The target is an Fe-S metabolism associated domain-containing protein from Planctomycetota. Its binding site is a largely helical surface, bordered by loops, where acidic side chains lie among nonpolar ones.

Target sequence: MTLNDWALELADLDDRDRMETIVELAETLPPLSADKQAAPLPESCRVQECQTPVYLFAEVRDGLLILEADVPRKSPIVRGLVALVVTSLNQQPIDQLRDLPLDLLEKLHLTTALGMTRQQGVRGLMQRIRHAVESSR

The starting design is a 79-residue minibinder: QFEVDVDVDNLSDEEFEKLAKELLEILKKVAKSKGRKPKPYYEKLVDSAIKLYKKDKDKKKWAEVVINFATFPINLLLQ

Backbone model:
Amino acid sequence: MTLNDWALELADLDDRDRMETIVELAETLPPLSADKQAAPLPESCRVQECQTPVYLFAEVRDGLLILEADVPRKSPIVRGLVALVVTSLNQQPIDQLRDLPLDLLEKLHLTTALGMTRQQGVRGLMQRIRHAVESSR
Amino acid sequence: QFEVDVDVDNLSDEEFEKLAKELLEILKKVAKSKGRKPKPYYEKLVDSAIKLYKKDKDKKKWAEVVINFATFPINLLLQ
């Protein structure tokens, strides 16, 4: 599912069902690959805008965006938002990733339910992904 | 509590697809039994995970994602 697909799915839900969906999506965040699990997570991968310790690994390999992330299981809302982003964008051709949104919570109809603090964290996440894609061009 | 007791290391692509679709049907039935409409994205996620299971070398990762994804909302609904 793309980010646009998620915007359509969430638009038809009320805030309770939107929040439920985000918590359910927390279970879809793939574990880090084994090489990343074997070492302390690099501070350079920390999404500083998030109060939750989110680590994002973003690179372009063979024209594909490769995303991995680590989010504590005790933070299911943040974990679900990160999972939504990772599963939507991971292994996608960068040619299909134009105009990545920075204000993702507004796009997903989640601003009222989650507030501005989480919007800044997600904005920081999206900026890093956009930077990885643009730097590869 | 709803649990899946399957050795994911021994599943063929077809056996995993069958398992994933059975879990999806259980989720739909449990949601309906609680007066809830199954969310449309459930099927799309399961279908995407089946495709990734067939293509990825790390098959255990995708099996665990699908199992955890399906069992979580089932158990939440059964609370």

All structures and outcomes here are computed rather than measured, with changes in binding reflecting how a predictive model rates each modelled interface. Each variant is made from, and compared with, the parent sequence, the best design up to that point. Mutations always refer to the binder.

The first variant, S12T, changes a loop serine that has no steady contact with the target. Predicted binding is unchanged. The threonine also stays clear of the target, and the parent is kept.

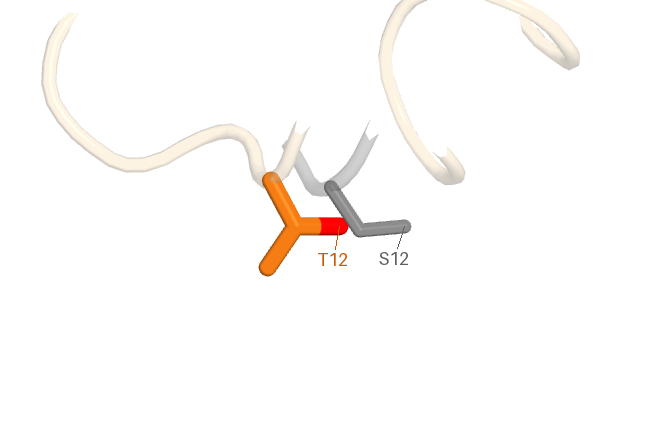
S12T has no target residue near enough to draw; close-ups show the old side chain in gray, the new in orange and target residues in blue. In every panel, a dashed line is a polar contact in that particular model; some don't hold up in repeat predictions, and the text doesn't count them.

N68Y and F72M come together in helix 3, where N68 grazes the target's E27 and F72 lies against its V23, E24 and E27. The variant underperforms severely in silico and is discarded. It cannot be confidently placed on the target, so the cause is uncertain: the loss of a broad aromatic face at 72 and added bulk at 68 are both candidates.

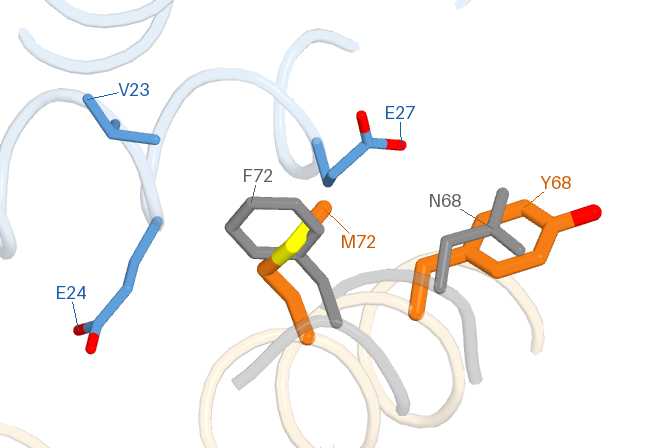
N68Y and F72M beside target V23, E24 and E27.

A70V and P73T also fall in helix 3. A70 has no steady target contact, while P73 rests on the target's E24. Predicted binding is greatly improved, and this becomes the parent sequence. The contacts do not explain the gain, since T73 still rests on E24 and V70 stays off the target. Replacing proline, which lacks a backbone NH, may let the helix settle better, but neither mutation is tested alone.

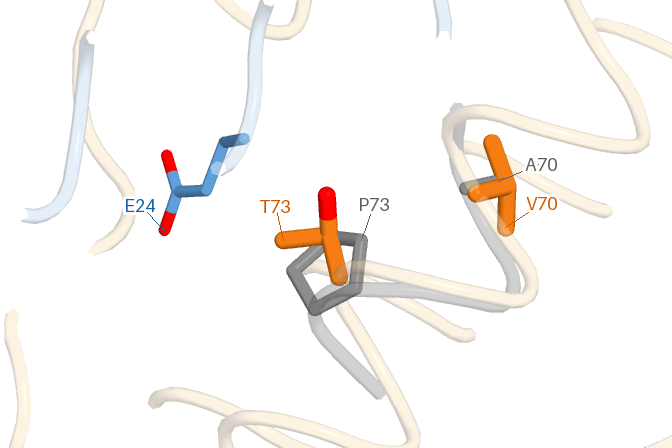
P73T and A70V with target E24.

The next variant pairs S48Q, at a helix 2 position with no steady target contact, with N68S, whose asparagine only brushes the target's E27. It outperforms the parent in silico, and both mutations are carried forward. S68 hydrogen-bonds to E27, while Q48 makes no lasting contact. The new bond may help, though the credit cannot be divided.

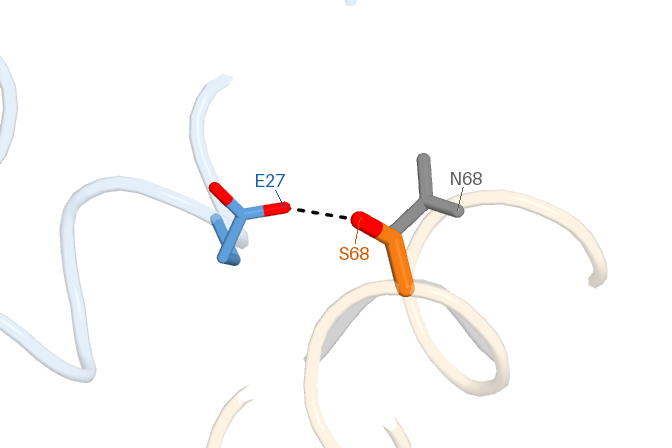
N68S beside target E27.

W62Y replaces a helix 3 tryptophan that sits against P30 in a target loop. Predicted binding is reduced, so tryptophan stays. The tyrosine loses P30 and only skims the target's Q91. Proline rings pack well against aromatic faces, and the larger indole probably reaches this one more easily.

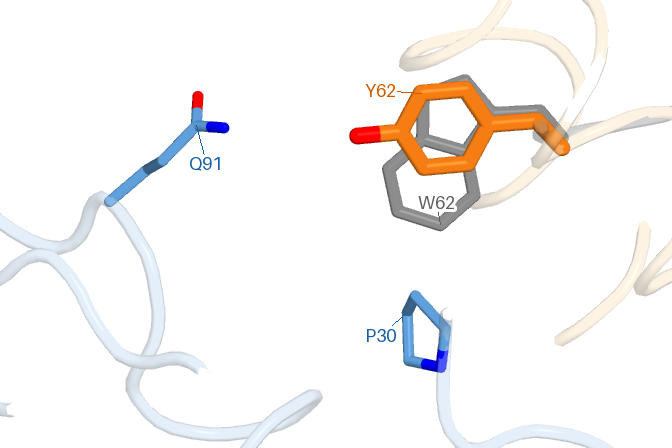
W62Y with target P30 and Q91.

K60E reverses the charge of a helix 3 residue that does not steadily touch the target. This variant underperforms in silico and is dropped. E60 makes no contact either, although the binder's S68 trades its hydrogen bond to target E27 for simple packing. Added negative charge may be unwelcome near an acidic site, but any effect appears indirect.

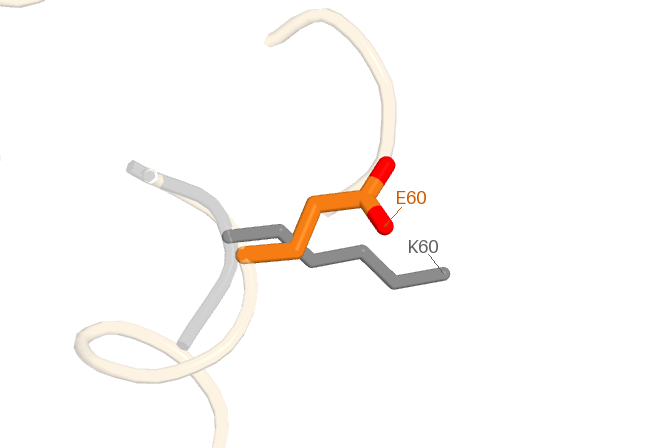
K60E, with no target residue close enough to draw.

Y41F and L45Q alter helix 2. Y41 lies against the target's M1, W6, E9, T21 and L25 and hydrogen-bonds to E24, while L45 touches target T28. Predicted binding holds level, and the parent stands. F41 keeps most of the packing without the bond to E24, Q45 still meets T28, and the binder's Q48 gains a hydrogen bond to the backbone of target T87. Gains and losses may cancel.

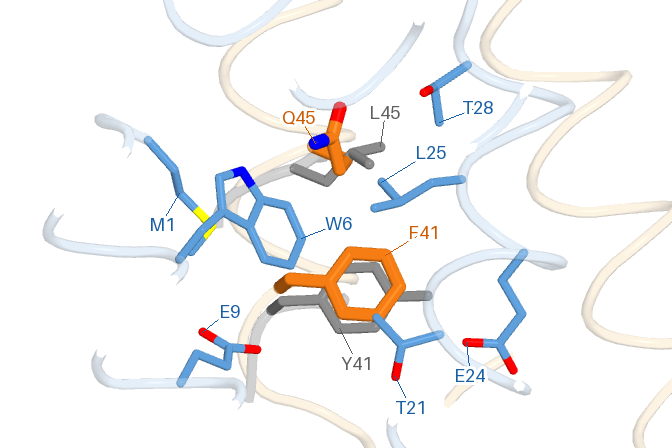
Y41F and L45Q among target M1, W6, E9, T21, E24, L25 and T28.

L52M changes a helix 2 leucine with no steady target contact. The result is a drop in predicted binding, and leucine is retained. M52 barely reaches the target's Q91, and the bond from binder S68 to target E27 disappears. The more flexible methionine may shift the binder's helices, though the contacts give no clear cause.

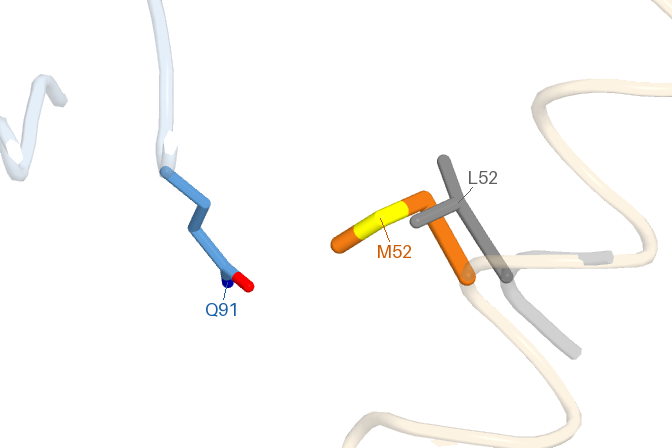
L52M near target Q91.

In L76K, the helix 3 leucine being replaced lightly touches the target's E20 and E24. The variant performs like its parent in silico and is not adopted. K76 packs against both glutamates and forms salt bridges with them, and the bond from binder Q48 to target T87 appears again. Exposed ion pairs may barely repay the cost of shedding water.

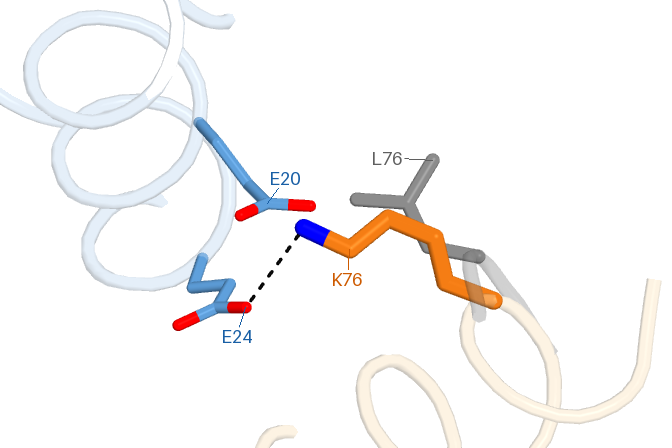
L76K with target E20 and E24.

K39R alters a loop lysine that forms salt bridges with the target's E20 and E24 and a hydrogen bond with its T21. Predicted binding is improved, making this the new parent. R39 pairs with target D17 instead. The binder's Y41 takes over the bond to T21 while leaving M1 and E9, its L45 meets W6, and its Q48 bonds to the T87 backbone. The benefit plausibly comes from this wider rearrangement, since the charge is unchanged.

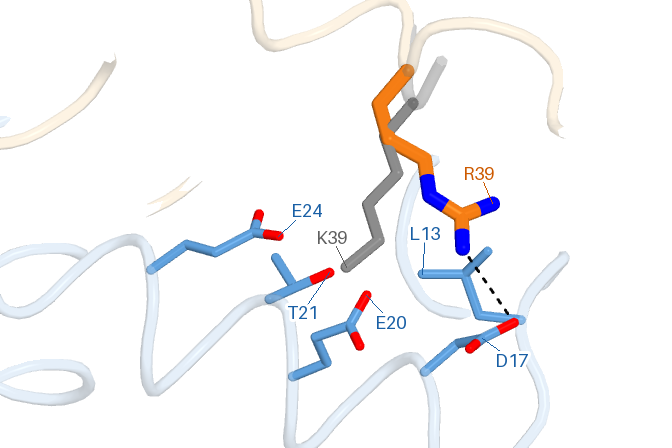
K39R with target L13, D17, E20, T21 and E24.

L45I exchanges the leucine now resting on the target's W6 for its isomer. It outperforms the parent in silico and is kept. I45 spans both W6 and T28 of the target, while binder Y41 regains M1 and binder R39 lies closer against D17. Branching nearer the backbone seems to suit the space between the indole and the threonine.

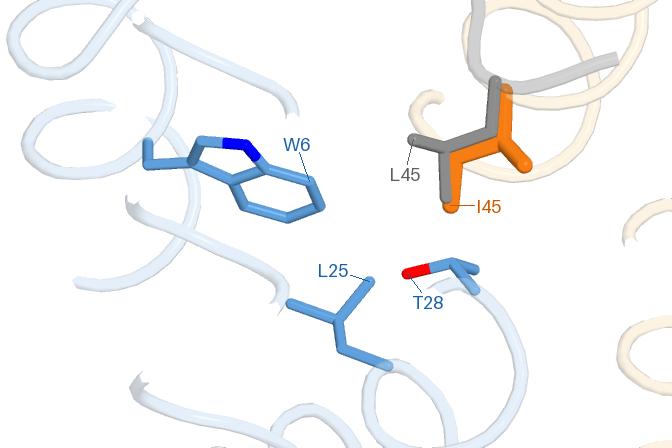
L45I with target W6, L25 and T28.

Y41F is now tried alone, at a tyrosine that packs against the target's M1, W6 and T21 and hydrogen-bonds to T21 and E24. Predicted binding is sharply reduced, and tyrosine stays. F41 preserves the packing but loses both bonds, and a new bond from binder Y42 to E24 does not make up for them. The same mutation was tolerated alongside L45Q, when K39 also engaged T21 and E24. With R39 turned toward D17, the hydroxyl has probably become much harder to spare.

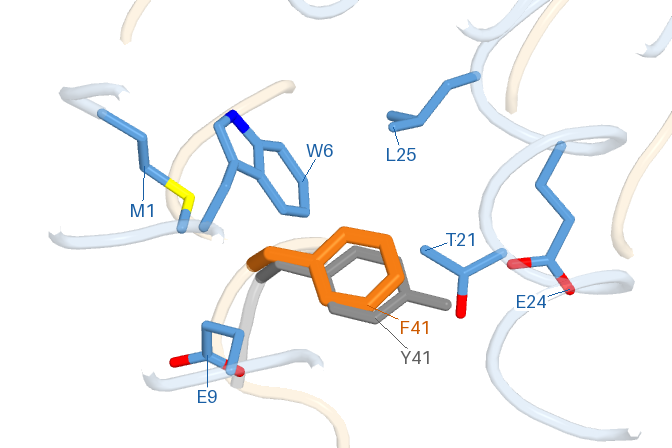
Y41F among target M1, W6, E9, T21, E24 and L25.

L76V shortens a side chain that now leans on the target's E20. No change in predicted binding follows, and the parent remains. Valine still reaches E20. The salt bridge from binder K44 to target E9 lapses without evident cost, suggesting that it contributes little.

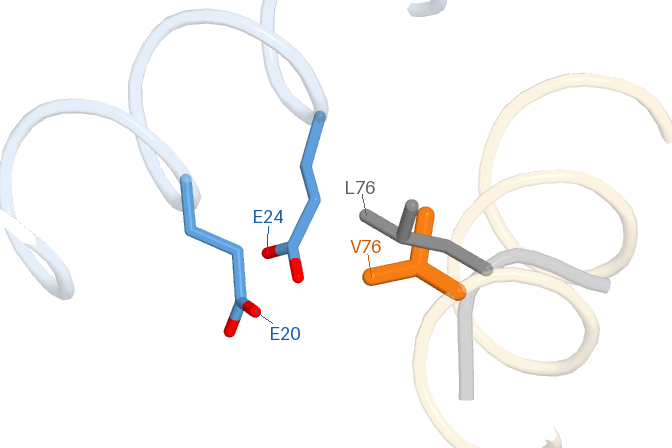
L76V beside target E20 and E24.

S68R replaces a serine that, in this parent, only grazes the target's E27. In silico the variant ties with the parent, and serine is kept. R68 forms a salt bridge with E27 but also approaches the target's R73, so repulsion may offset the attraction.

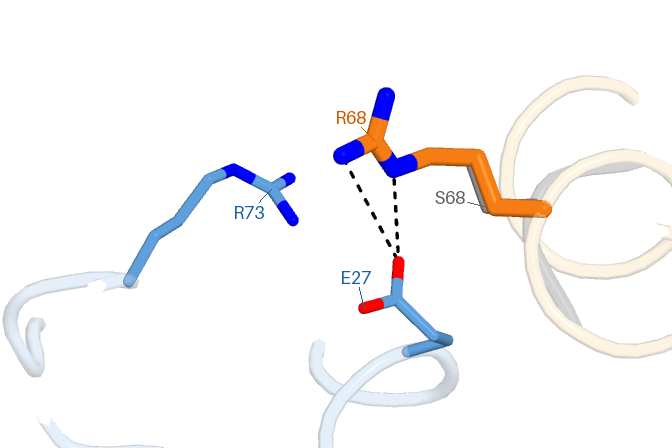
S68R with target E27 and R73.

T73V swaps hydroxyl for methyl on the threonine that rests against the target's E24. Predicted binding is unchanged, leaving the parent in place. Valine packs on the same glutamate, which suggests that this position does not need a polar group.

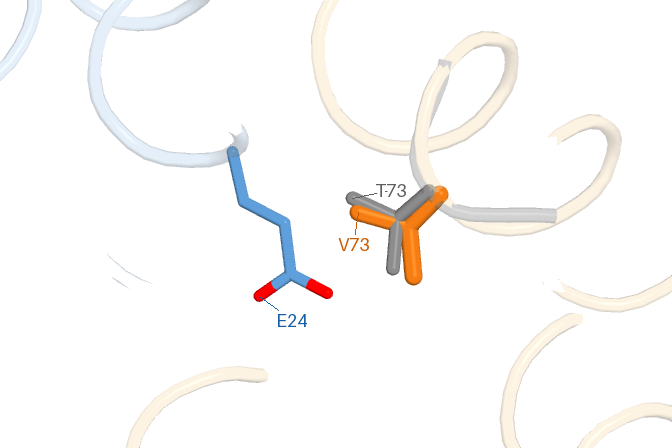
T73V against target E24.

P40E and F72L are combined next. P40, in helix 2, just touches the target's E9, while F72 covers its V23, E24 and E27. The variant underperforms by a wide margin in silico and is set aside. L72 retains only E27, and E40 makes a backbone hydrogen bond to E9 but puts like charges close together. Either could be costly, although both variants that replace F72 fare very poorly.

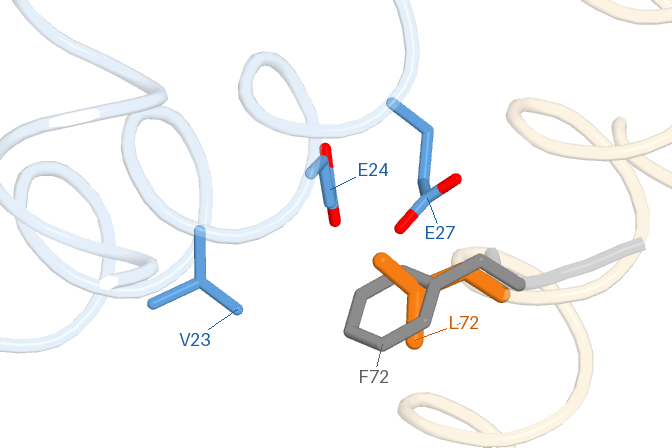
F72L with target V23, E24 and E27.

I45L and V70A restore two starting residues. I45 contacts the target's W6 and T28, whereas V70 has no steady target contact. Predicted binding falls, so neither reversal is kept. L45 loses W6, binder R39 moves from D17 toward E9 and T21, and binder Y41 gives up its bond to T21. This agrees with the earlier gain from L45I and leaves the role of V70 unresolved.

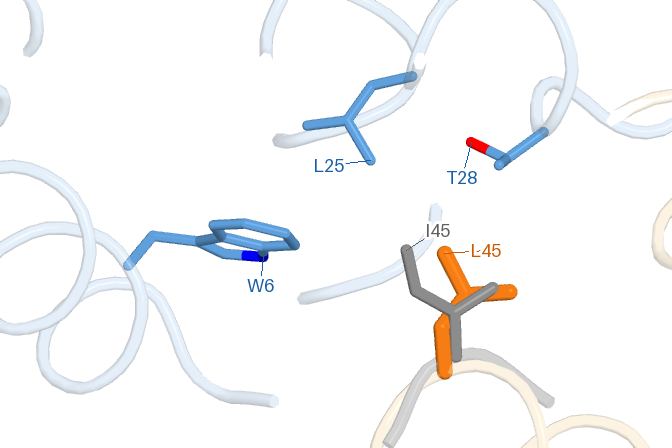
I45L with target W6, L25 and T28.

Q48R and L76A change a glutamine that skims the target's M1 and T87 and the leucine lying on its E20. Predicted binding is about the same, and the parent is retained. R48 only brushes target T87, N90 and Q92, and A76 no longer holds a target contact. Both positions appear peripheral.

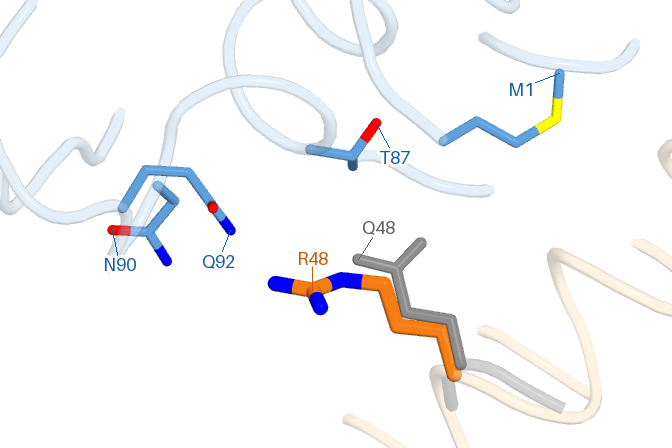
Q48R near target M1, T87, N90 and Q92.

The best design carries K39R, L45I, S48Q, N68S, A70V and P73T. It far outperforms the starting design in silico, and its interface is predicted with confidence.

Final sequence: QFEVDVDVDNLSDEEFEKLAKELLEILKKVAKSKGRKPRPYYEKIVDQAIKLYKKDKDKKKWAEVVISFVTFTINLLLQ

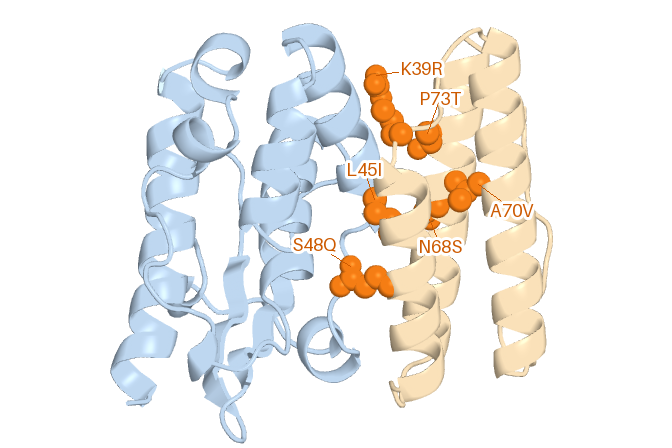
The final complex, with the target in pale blue, the binder in pale orange and side chains that differ from the start as orange spheres.

For this target, the predictions favor close packing supported by well-placed polar groups. Binder position 41 wants a tyrosine, its ring against the target's M1 and W6 and its hydroxyl bonded to T21 and E24, especially when arginine at 39 pairs with target D17. Isoleucine at 45 spans target W6 and T28, and tryptophan at 62 covers P30. Phenylalanine at 72 appears important across target V23, E24 and E27, though it is never changed alone. The binder's V65 and F69 also pack around target T28 but are untested. Threonine or valine suits 73, with valine alongside at 70, in preference to the original proline and alanine.

Positions 48 and 76 are permissive, and 68 accepts serine or arginine, but extra salt bridges from 68 or 76 bring no predicted gain. The models argue against smaller side chains at 62 and probably 72, removing the hydroxyl at 41 in the final arrangement, methionine at 52, and an acidic residue at 60 or possibly 40.